Questions and Answers on a Minibinder for Toll-like Receptor 4

The target is Toll-like receptor 4 from Mytilus coruscus; the sequence shown may be only one domain of it.

Target sequence: MTKSKYVRDNLAQKDDRNYTYSAFISYSNDEQDFIIKEFIPILEERDNVQLCIHKRDFLPGNEISYNITSSIHESRNVICIITKSFLESYYCMFEFNMARMESIYARNGNRMLFLVFYEQLRPQDLPLVMLELVEKGSYIEYPNDEQGNIVFWDKLKEAMT
Starting binder, a 63-residue minibinder: MERYFFVLENKKELKKFLKLLKKIAKELGFKGKIKVLIGENRQGIYFVFVKMPEEIFEELEKN

The predicted pose of the binder on its target:
Amino acid sequence: MTKSKYVRDNLAQKDDRNYTYSAFISYSNDEQDFIIKEFIPILEERDNVQLCIHKRDFLPGNEISYNITSSIHESRNVICIITKSFLESYYCMFEFNMARMESIYARNGNRMLFLVFYEQLRPQDLPLVMLELVEKGSYIEYPNDEQGNIVFWDKLKEAMT
Amino acid sequence: MERYFFVLENKKELKKFLKLLKKIAKELGFKGKIKVLIGENRQGIYFVFVKMPEEIFEELEKN
């Protein structure tokens, strides 16, 4: 059966939107310490970047797919913390795919989906659609030294503005 | 078991897809549950994320 292609988005006012969050952060539970100890203190507390974080900001009682879709829509950017655990997580990969669809259908081609490589992963371990983002430069590698760390957070903040 | 992502134009196509998926699973004798996550954007486009055996996906491709 041939699937229908996406029809043009008629909601032109999306380019003028104010977003509730600067970024929705998608991550596996294995990276929770990174989010708590670095992401929140540096971006949210120090730099006043408004973050949407699953375990903090999702309301109980809603379907998980509704919370994911709503959070992506309400965020100017989506940042995916890419690890082996992220790639193996059913919900993380759904979040990634929904963010990719928002980028395609609702943001007029504006860059909004960014990958943070928190682990060294081989290109053959990544889905093709994720490699396409890498090829477009929509990624940042997490550094392994202190000088790189300062630049990393500055670049990440700059990408979200 | 592999993961697949589908884009469907509207709710009618979503219903057709889900019925076809169930039909194929029955025809192939699949005894497990096929788990789906369904998203909808404001344009009324539906997105289906499915974890299922490759054999079911291969039959879907045949139409």

Every structure and every change in binding described here is computed by a structure prediction model, and none has been measured in the lab.

1. Problem: In the starting design, K35 sits on the binder's second strand, where its backbone hydrogen-bonds to the target's Y90. What happens to predicted binding if K35E swaps this basic side chain for an acidic one?
Solution: Predicted affinity is higher, and K35E joins the current lead. The backbone bond to Y90 stays, and the E35 side chain now also lies against that tyrosine, as does the binder's K51. The extra contact with Y90 may contribute, though the contacts do not show why an acid should be favored.

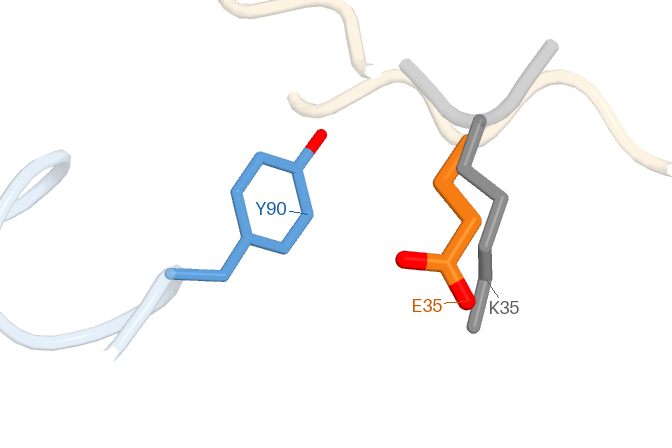
Close-up of K35E, with the old side chain gray, the new one orange and the target's Y90 blue. Only one of the repeated predictions is pictured each time, with dashes for its possible hydrogen bonds; the text goes by what most predictions agree on, which may be fewer bonds.

2. Problem: On the first strand, the binder's R3 hydrogen-bonds through its side chain to the backbone of the target's L87 and E88, and rests against Y90 and M93. Can R3Q, shorter and uncharged, do the same job?
Solution: The substitution underperforms in silico, so R3 stays. Q3 keeps its contact with Y90 but loses M93 and both backbone hydrogen bonds. The shorter side chain probably gives up more contact than its polar end can recover.

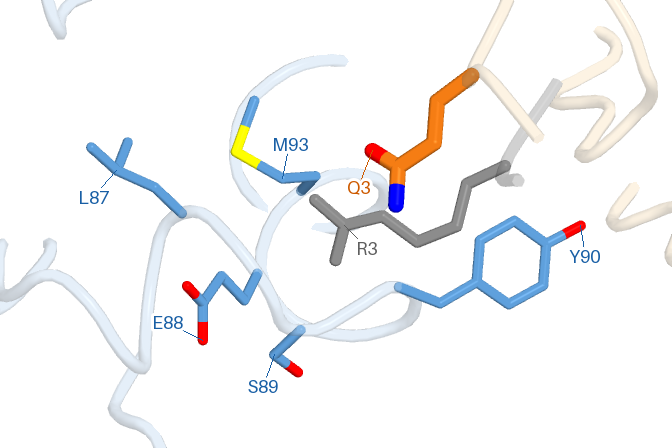
Close-up of R3Q, with the target's L87, E88, S89, Y90 and M93.

3. Problem: V36, on the second strand, makes only slight contact with the target's Y90. Does V36L, which adds a little greasy bulk, improve on it?
Solution: There is a predicted loss, and V36 is kept. L36 touches Y90 as lightly as valine did, so the larger side chain gains no new contact. The contacts do not explain the drop.

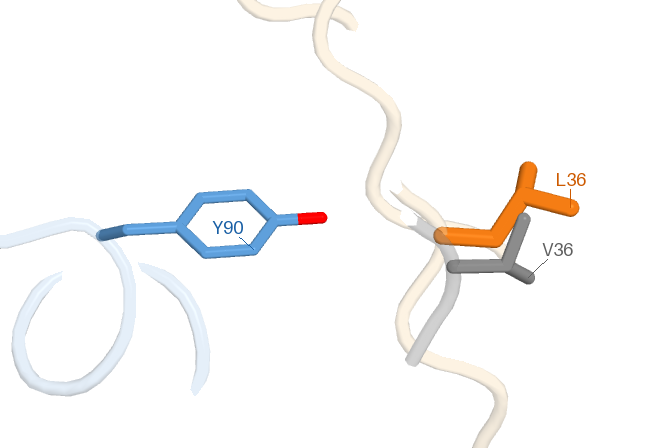
Close-up of V36L, with the target's Y90.

4. Problem: F49, on the third strand, lies against Y90, M93 and F94 of the target, and its backbone hydrogen-bonds to Y90. Is F49L, still hydrophobic but no longer aromatic, an acceptable replacement?
Solution: Computed binding goes down sharply, and the current lead is unchanged. The model cannot place this variant on the target with any confidence, so there are no new contacts to read. One plausible reason is that leucine lacks the aromatic ring that phenylalanine offers to Y90 and F94, and has no polar group to put in its place.

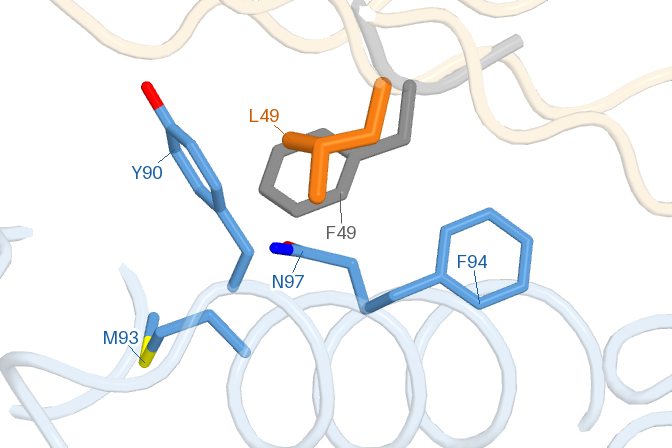
Close-up of F49L, with the target's Y90, M93, F94 and N97.

5. Problem: The same F49, with the same contacts to Y90, M93 and F94, can instead be made polar. What does F49Q do in the middle of such a greasy patch?
Solution: It outperforms the current lead in silico and replaces it. The backbone bond to Y90 remains. The Q49 side chain adds hydrogen bonds to N97 and to the backbone of Y90 and F94, while still lying against Y90 and F94; only M93 is lost. These polar bonds probably compensate for the missing ring, which leucine could not do.

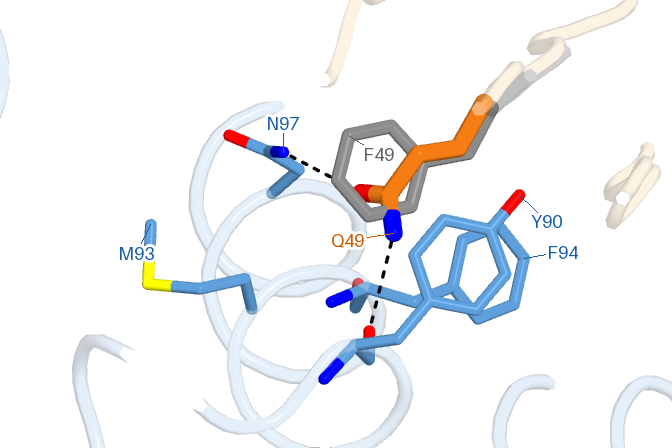
Close-up of F49Q, with the target's Y90, M93, F94 and N97.

6. Problem: E40, at the end of the second strand, has no lasting contact with the target, while Q43, in the loop that follows, hydrogen-bonds through its side chain to the backbone of Y105. What does the pair E40N/Q43S change?
Solution: Predicted affinity is essentially level, so the current lead stands. N40 makes slight contact with T69 and M98, but S43 has no dependable contact and the bond to Y105 is gone. A small gain may be offsetting a small loss, although the two substitutions cannot be judged separately.

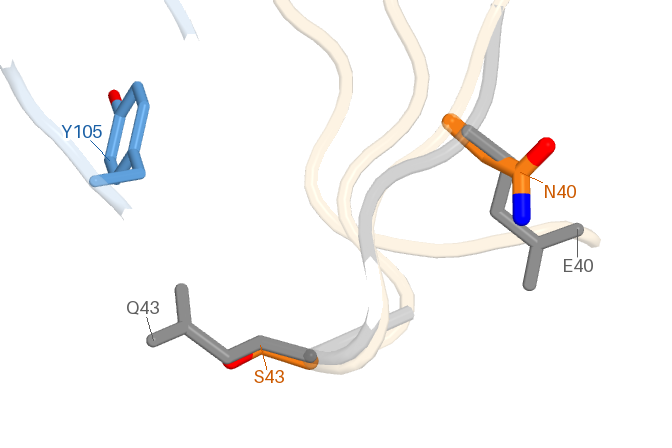
Close-up of E40N/Q43S, with the target's Y105.

7. Problem: The loop residue R42 hydrogen-bonds to the target's H73 and lies against it. Can R42E, with its charge reversed, take over?
Solution: This brings a large predicted loss, and R42 is retained. The model finds no trustworthy placement for the variant, so its contacts are unknown. Losing arginine's hold on H73 is a likely factor, since that contact is established in this version of the binder.

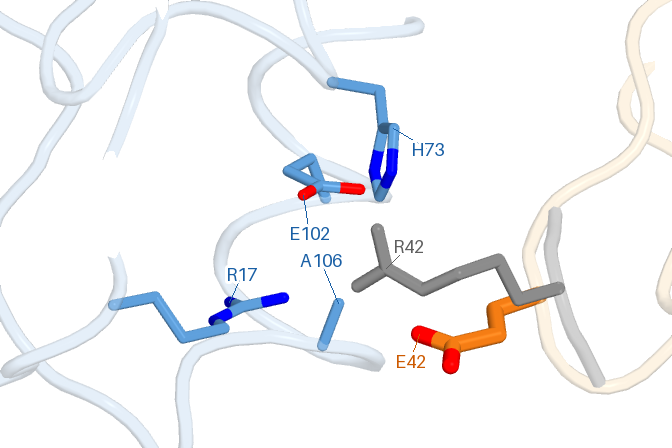
Close-up of R42E, the variant laid onto the earlier design's pose, with the target's R17, H73, E102 and A106.

8. Problem: R3 now lies against Y90 and M93, and I45, on the third strand, lies against Y105. What if the two exchange character, as R3I/I45K?
Solution: Computed binding goes up, and both substitutions enter the current lead. I3 keeps Y90 and M93, and K45 keeps Y105, while Q43 loses its hydrogen bond to the Y105 backbone. A hydrophobic side chain plausibly suits the neighborhood of M93, but the pair was changed together, so neither half can claim the gain.

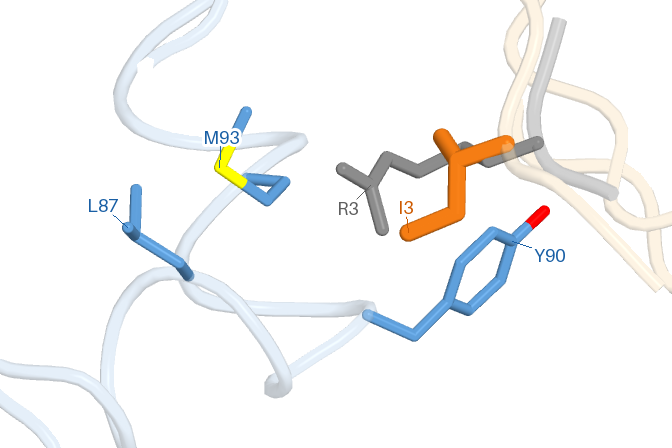
Close-up of R3I, with the target's L87, Y90 and M93.

9. Problem: In this new lead, R42 no longer holds any steady contact with the target. Does R42E behave differently here?
Solution: It does: the predicted effect is negligible, and the current lead is kept. E42 makes only slight contact with H73, and Q43 regains its hydrogen bond to the backbone of Y105. With no firm arginine contact to lose, reversing the charge probably costs little.

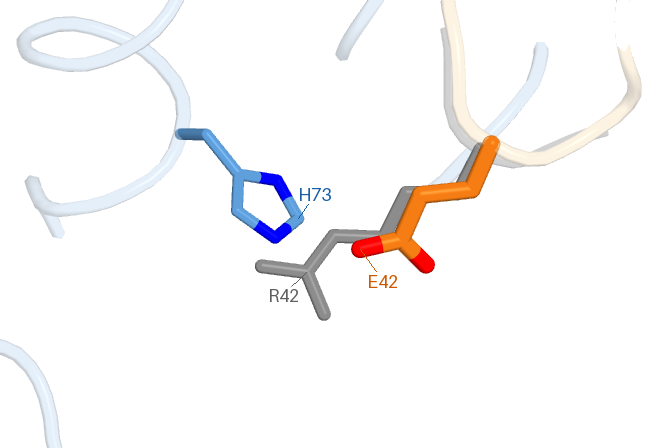
Close-up of R42E, with the target's H73.

10. Problem: F5, in the first strand, lies against four target residues: F94, N97, M98 and M101. Can the strand tolerate F5P at this point?
Solution: Predicted affinity is far lower, and F5 remains. P5 makes only slight contact with N97, and the other three contacts vanish. The smaller, non-aromatic side chain likely leaves much of this hydrophobic patch uncovered.

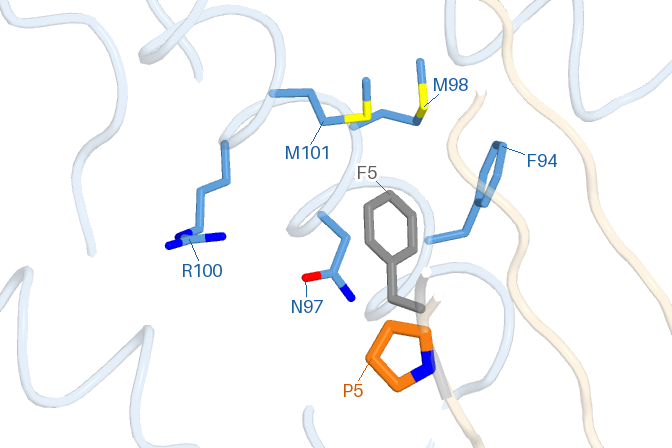
Close-up of F5P, with the target's F94, N97, M98, R100 and M101.

11. Problem: F5 still covers F94, N97, M98 and M101, while I38, on the second strand, brushes S65 and F94. What follows from F5T/I38V, which trims both?
Solution: The pair falls far behind in silico and is dropped. T5 merely grazes N97, V38 touches the same residues as isoleucine did, and I3 loses M93. R42 gains a salt bridge with the target's E102 but also comes near R107, a like charge. The loss of F5's broad hydrophobic contact is the likelier cause, though the pair is not separated.

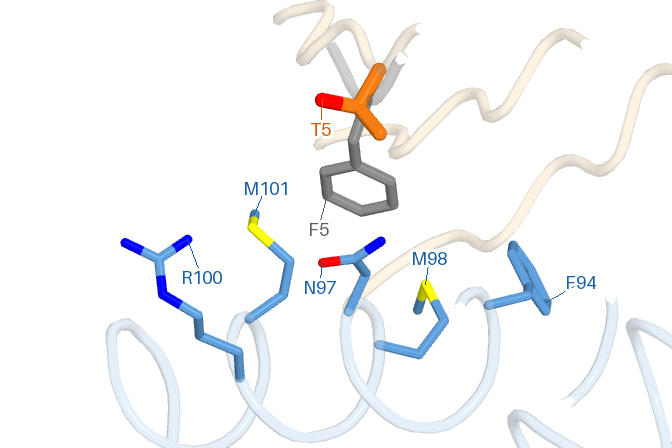
Close-up of F5T, with the target's F94, N97, M98, R100 and M101.

12. Problem: R42 has no steady partner in the current lead, and K51, on the third strand, lies against Y90. Does turning both basic residues acidic, as R42E/K51E, matter?
Solution: Predicted binding barely moves, and the current lead carries on. E42 hydrogen-bonds to H73, E51 keeps the contact with Y90, and Q43 again bonds to the Y105 backbone. Contacts are kept or gained, yet no predicted benefit follows.

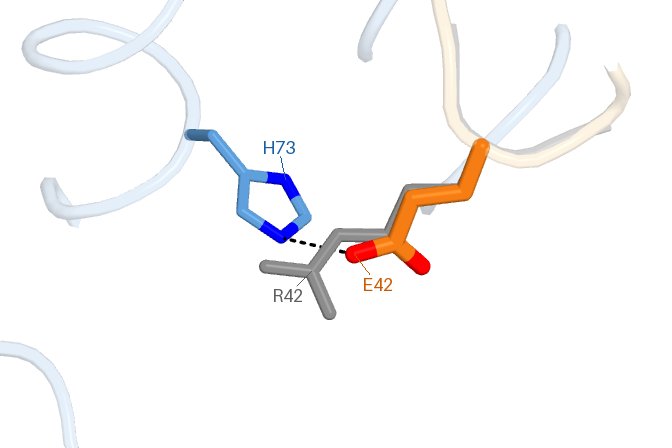
Close-up of R42E, with the target's H73.

13. Problem: Q43 makes slight contact with Y105, while F47, on the third strand, lies against M98, M101 and Y105. How does Q43R/F47M fare, with a longer basic loop residue and a flexible side chain in place of a ring?
Solution: Another steep predicted loss leaves the current lead in place. R43 hydrogen-bonds to the backbone of Y105, and R42 pairs with E102 while sitting near R107. M47 keeps the two methionines but loses Y105. Giving up the aromatic ring beside that tyrosine may be the cost, but the round cannot separate F47M from Q43R.

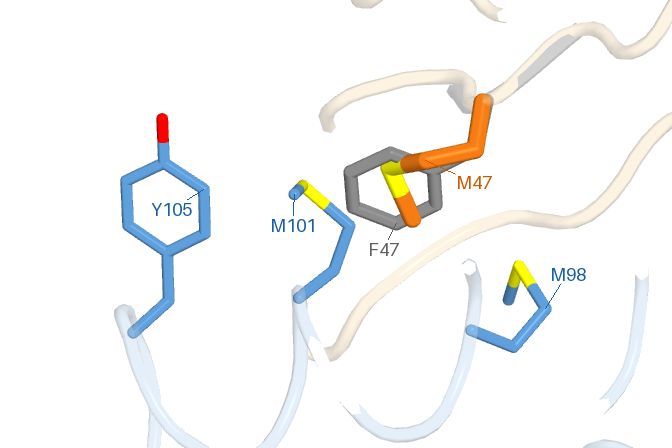
Close-up of F47M, with the target's M98, M101 and Y105.

14. Problem: V7, on the first strand, lightly touches M101 and Y105, and E35 lies against Y90 while its backbone bonds to it. What does V7K/E35L do, placing a charge at one site and removing one at the other?
Solution: The pair is far weaker by prediction and is not adopted. K7 gains a hydrogen bond and closer contact with Y105, L35 keeps both links to Y90, and I3 loses M93. Since the direct contacts look as good or better at both sites, they do not account for the size of the loss.

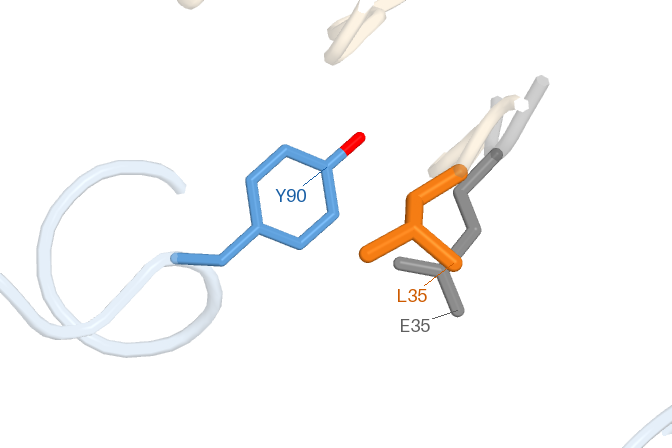
Close-up of E35L, with the target's Y90.

15. Problem: F5 continues to cover F94, N97, M98 and M101. Could F5N, small and polar, work by pairing with N97 instead?
Solution: It underperforms badly in silico, and F5 stays. N5 does lie against N97 but reaches none of the other three, and Q49 loses its own hydrogen bond to N97. A polar side chain is probably a poor match for a patch built mostly of F94, M98 and M101.

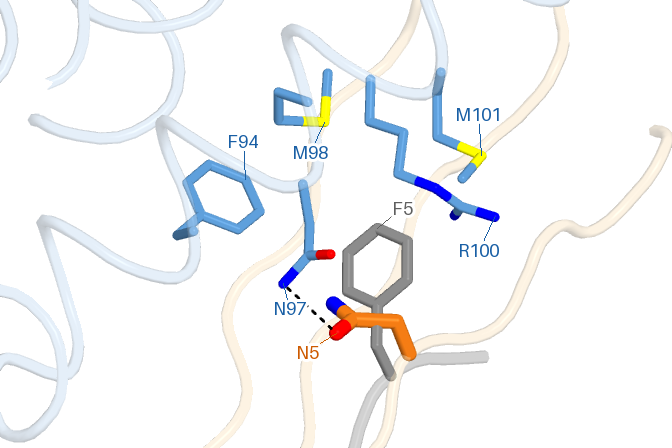
Close-up of F5N, with the target's F94, N97, M98, R100 and M101.

16. Problem: E40 now makes slight contact with T69 and M98, and Q43 with Y105. Does E40N/Q43S, seen before on an earlier lead, act differently on this one?
Solution: This time there is a predicted gain, and the pair enters the current lead. The N40 backbone hydrogen-bonds to H73, and S43 lies against Y105. Nearby, V7 also reaches Y105, and N41 meets H73 and bonds to the backbone of M101. The added contacts around the loop may explain the gain, which seems to depend on the rest of the binder.

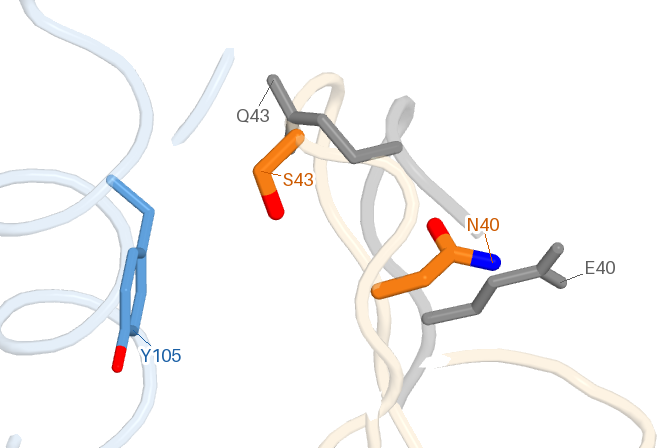
Close-up of E40N/Q43S, with the target's Y105.

The best design overall is this last lead, which carries R3I, K35E, E40N, Q43S, I45K and F49Q, and its predicted affinity is far higher than the starting design's.

Final binder: MEIYFFVLENKKELKKFLKLLKKIAKELGFKGKIEVLIGNNRSGKYFVQVKMPEEIFEELEKN

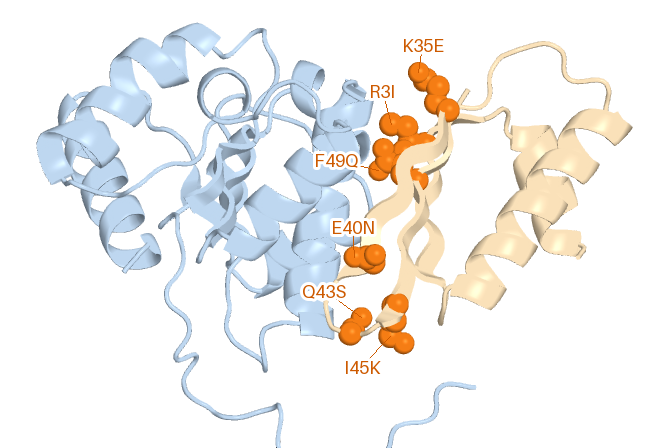
The whole final complex, with the target pale blue, the binder pale orange, and the side chains that differ from the start as orange spheres.

So what does this target want from a binder? The predictions favor a sheet laid across the helix from Y90 to A106, with side chains matched to each stretch.

F5 is the clearest anchor. It covers F94, N97, M98 and M101, and proline, asparagine and, in a pair, threonine all bring large predicted losses. A large aromatic side chain is favored here; small or polar ones are best avoided. F47, over M98, M101 and Y105, probably also needs its ring, though methionine was tested only alongside Q43R.

Position 49 favors glutamine, which hydrogen-bonds with N97 and the backbone of Y90 and F94. Phenylalanine is workable, but leucine is a poor choice. At position 35, glutamate is predicted to beat lysine beside Y90; leucine looks doubtful, but was tried only with V7K.

At position 3, arginine is favored over glutamine, and isoleucine fits well against Y90 and M93, at least together with K45 near Y105. Position 36 favors valine over leucine.

The turn depends more on context. Reversing the charge at R42 is predicted to be costly when arginine holds H73, and nearly neutral when it does not. N40 and S43 help only in the later lead, so loop changes merit another try once the surrounding strands have changed.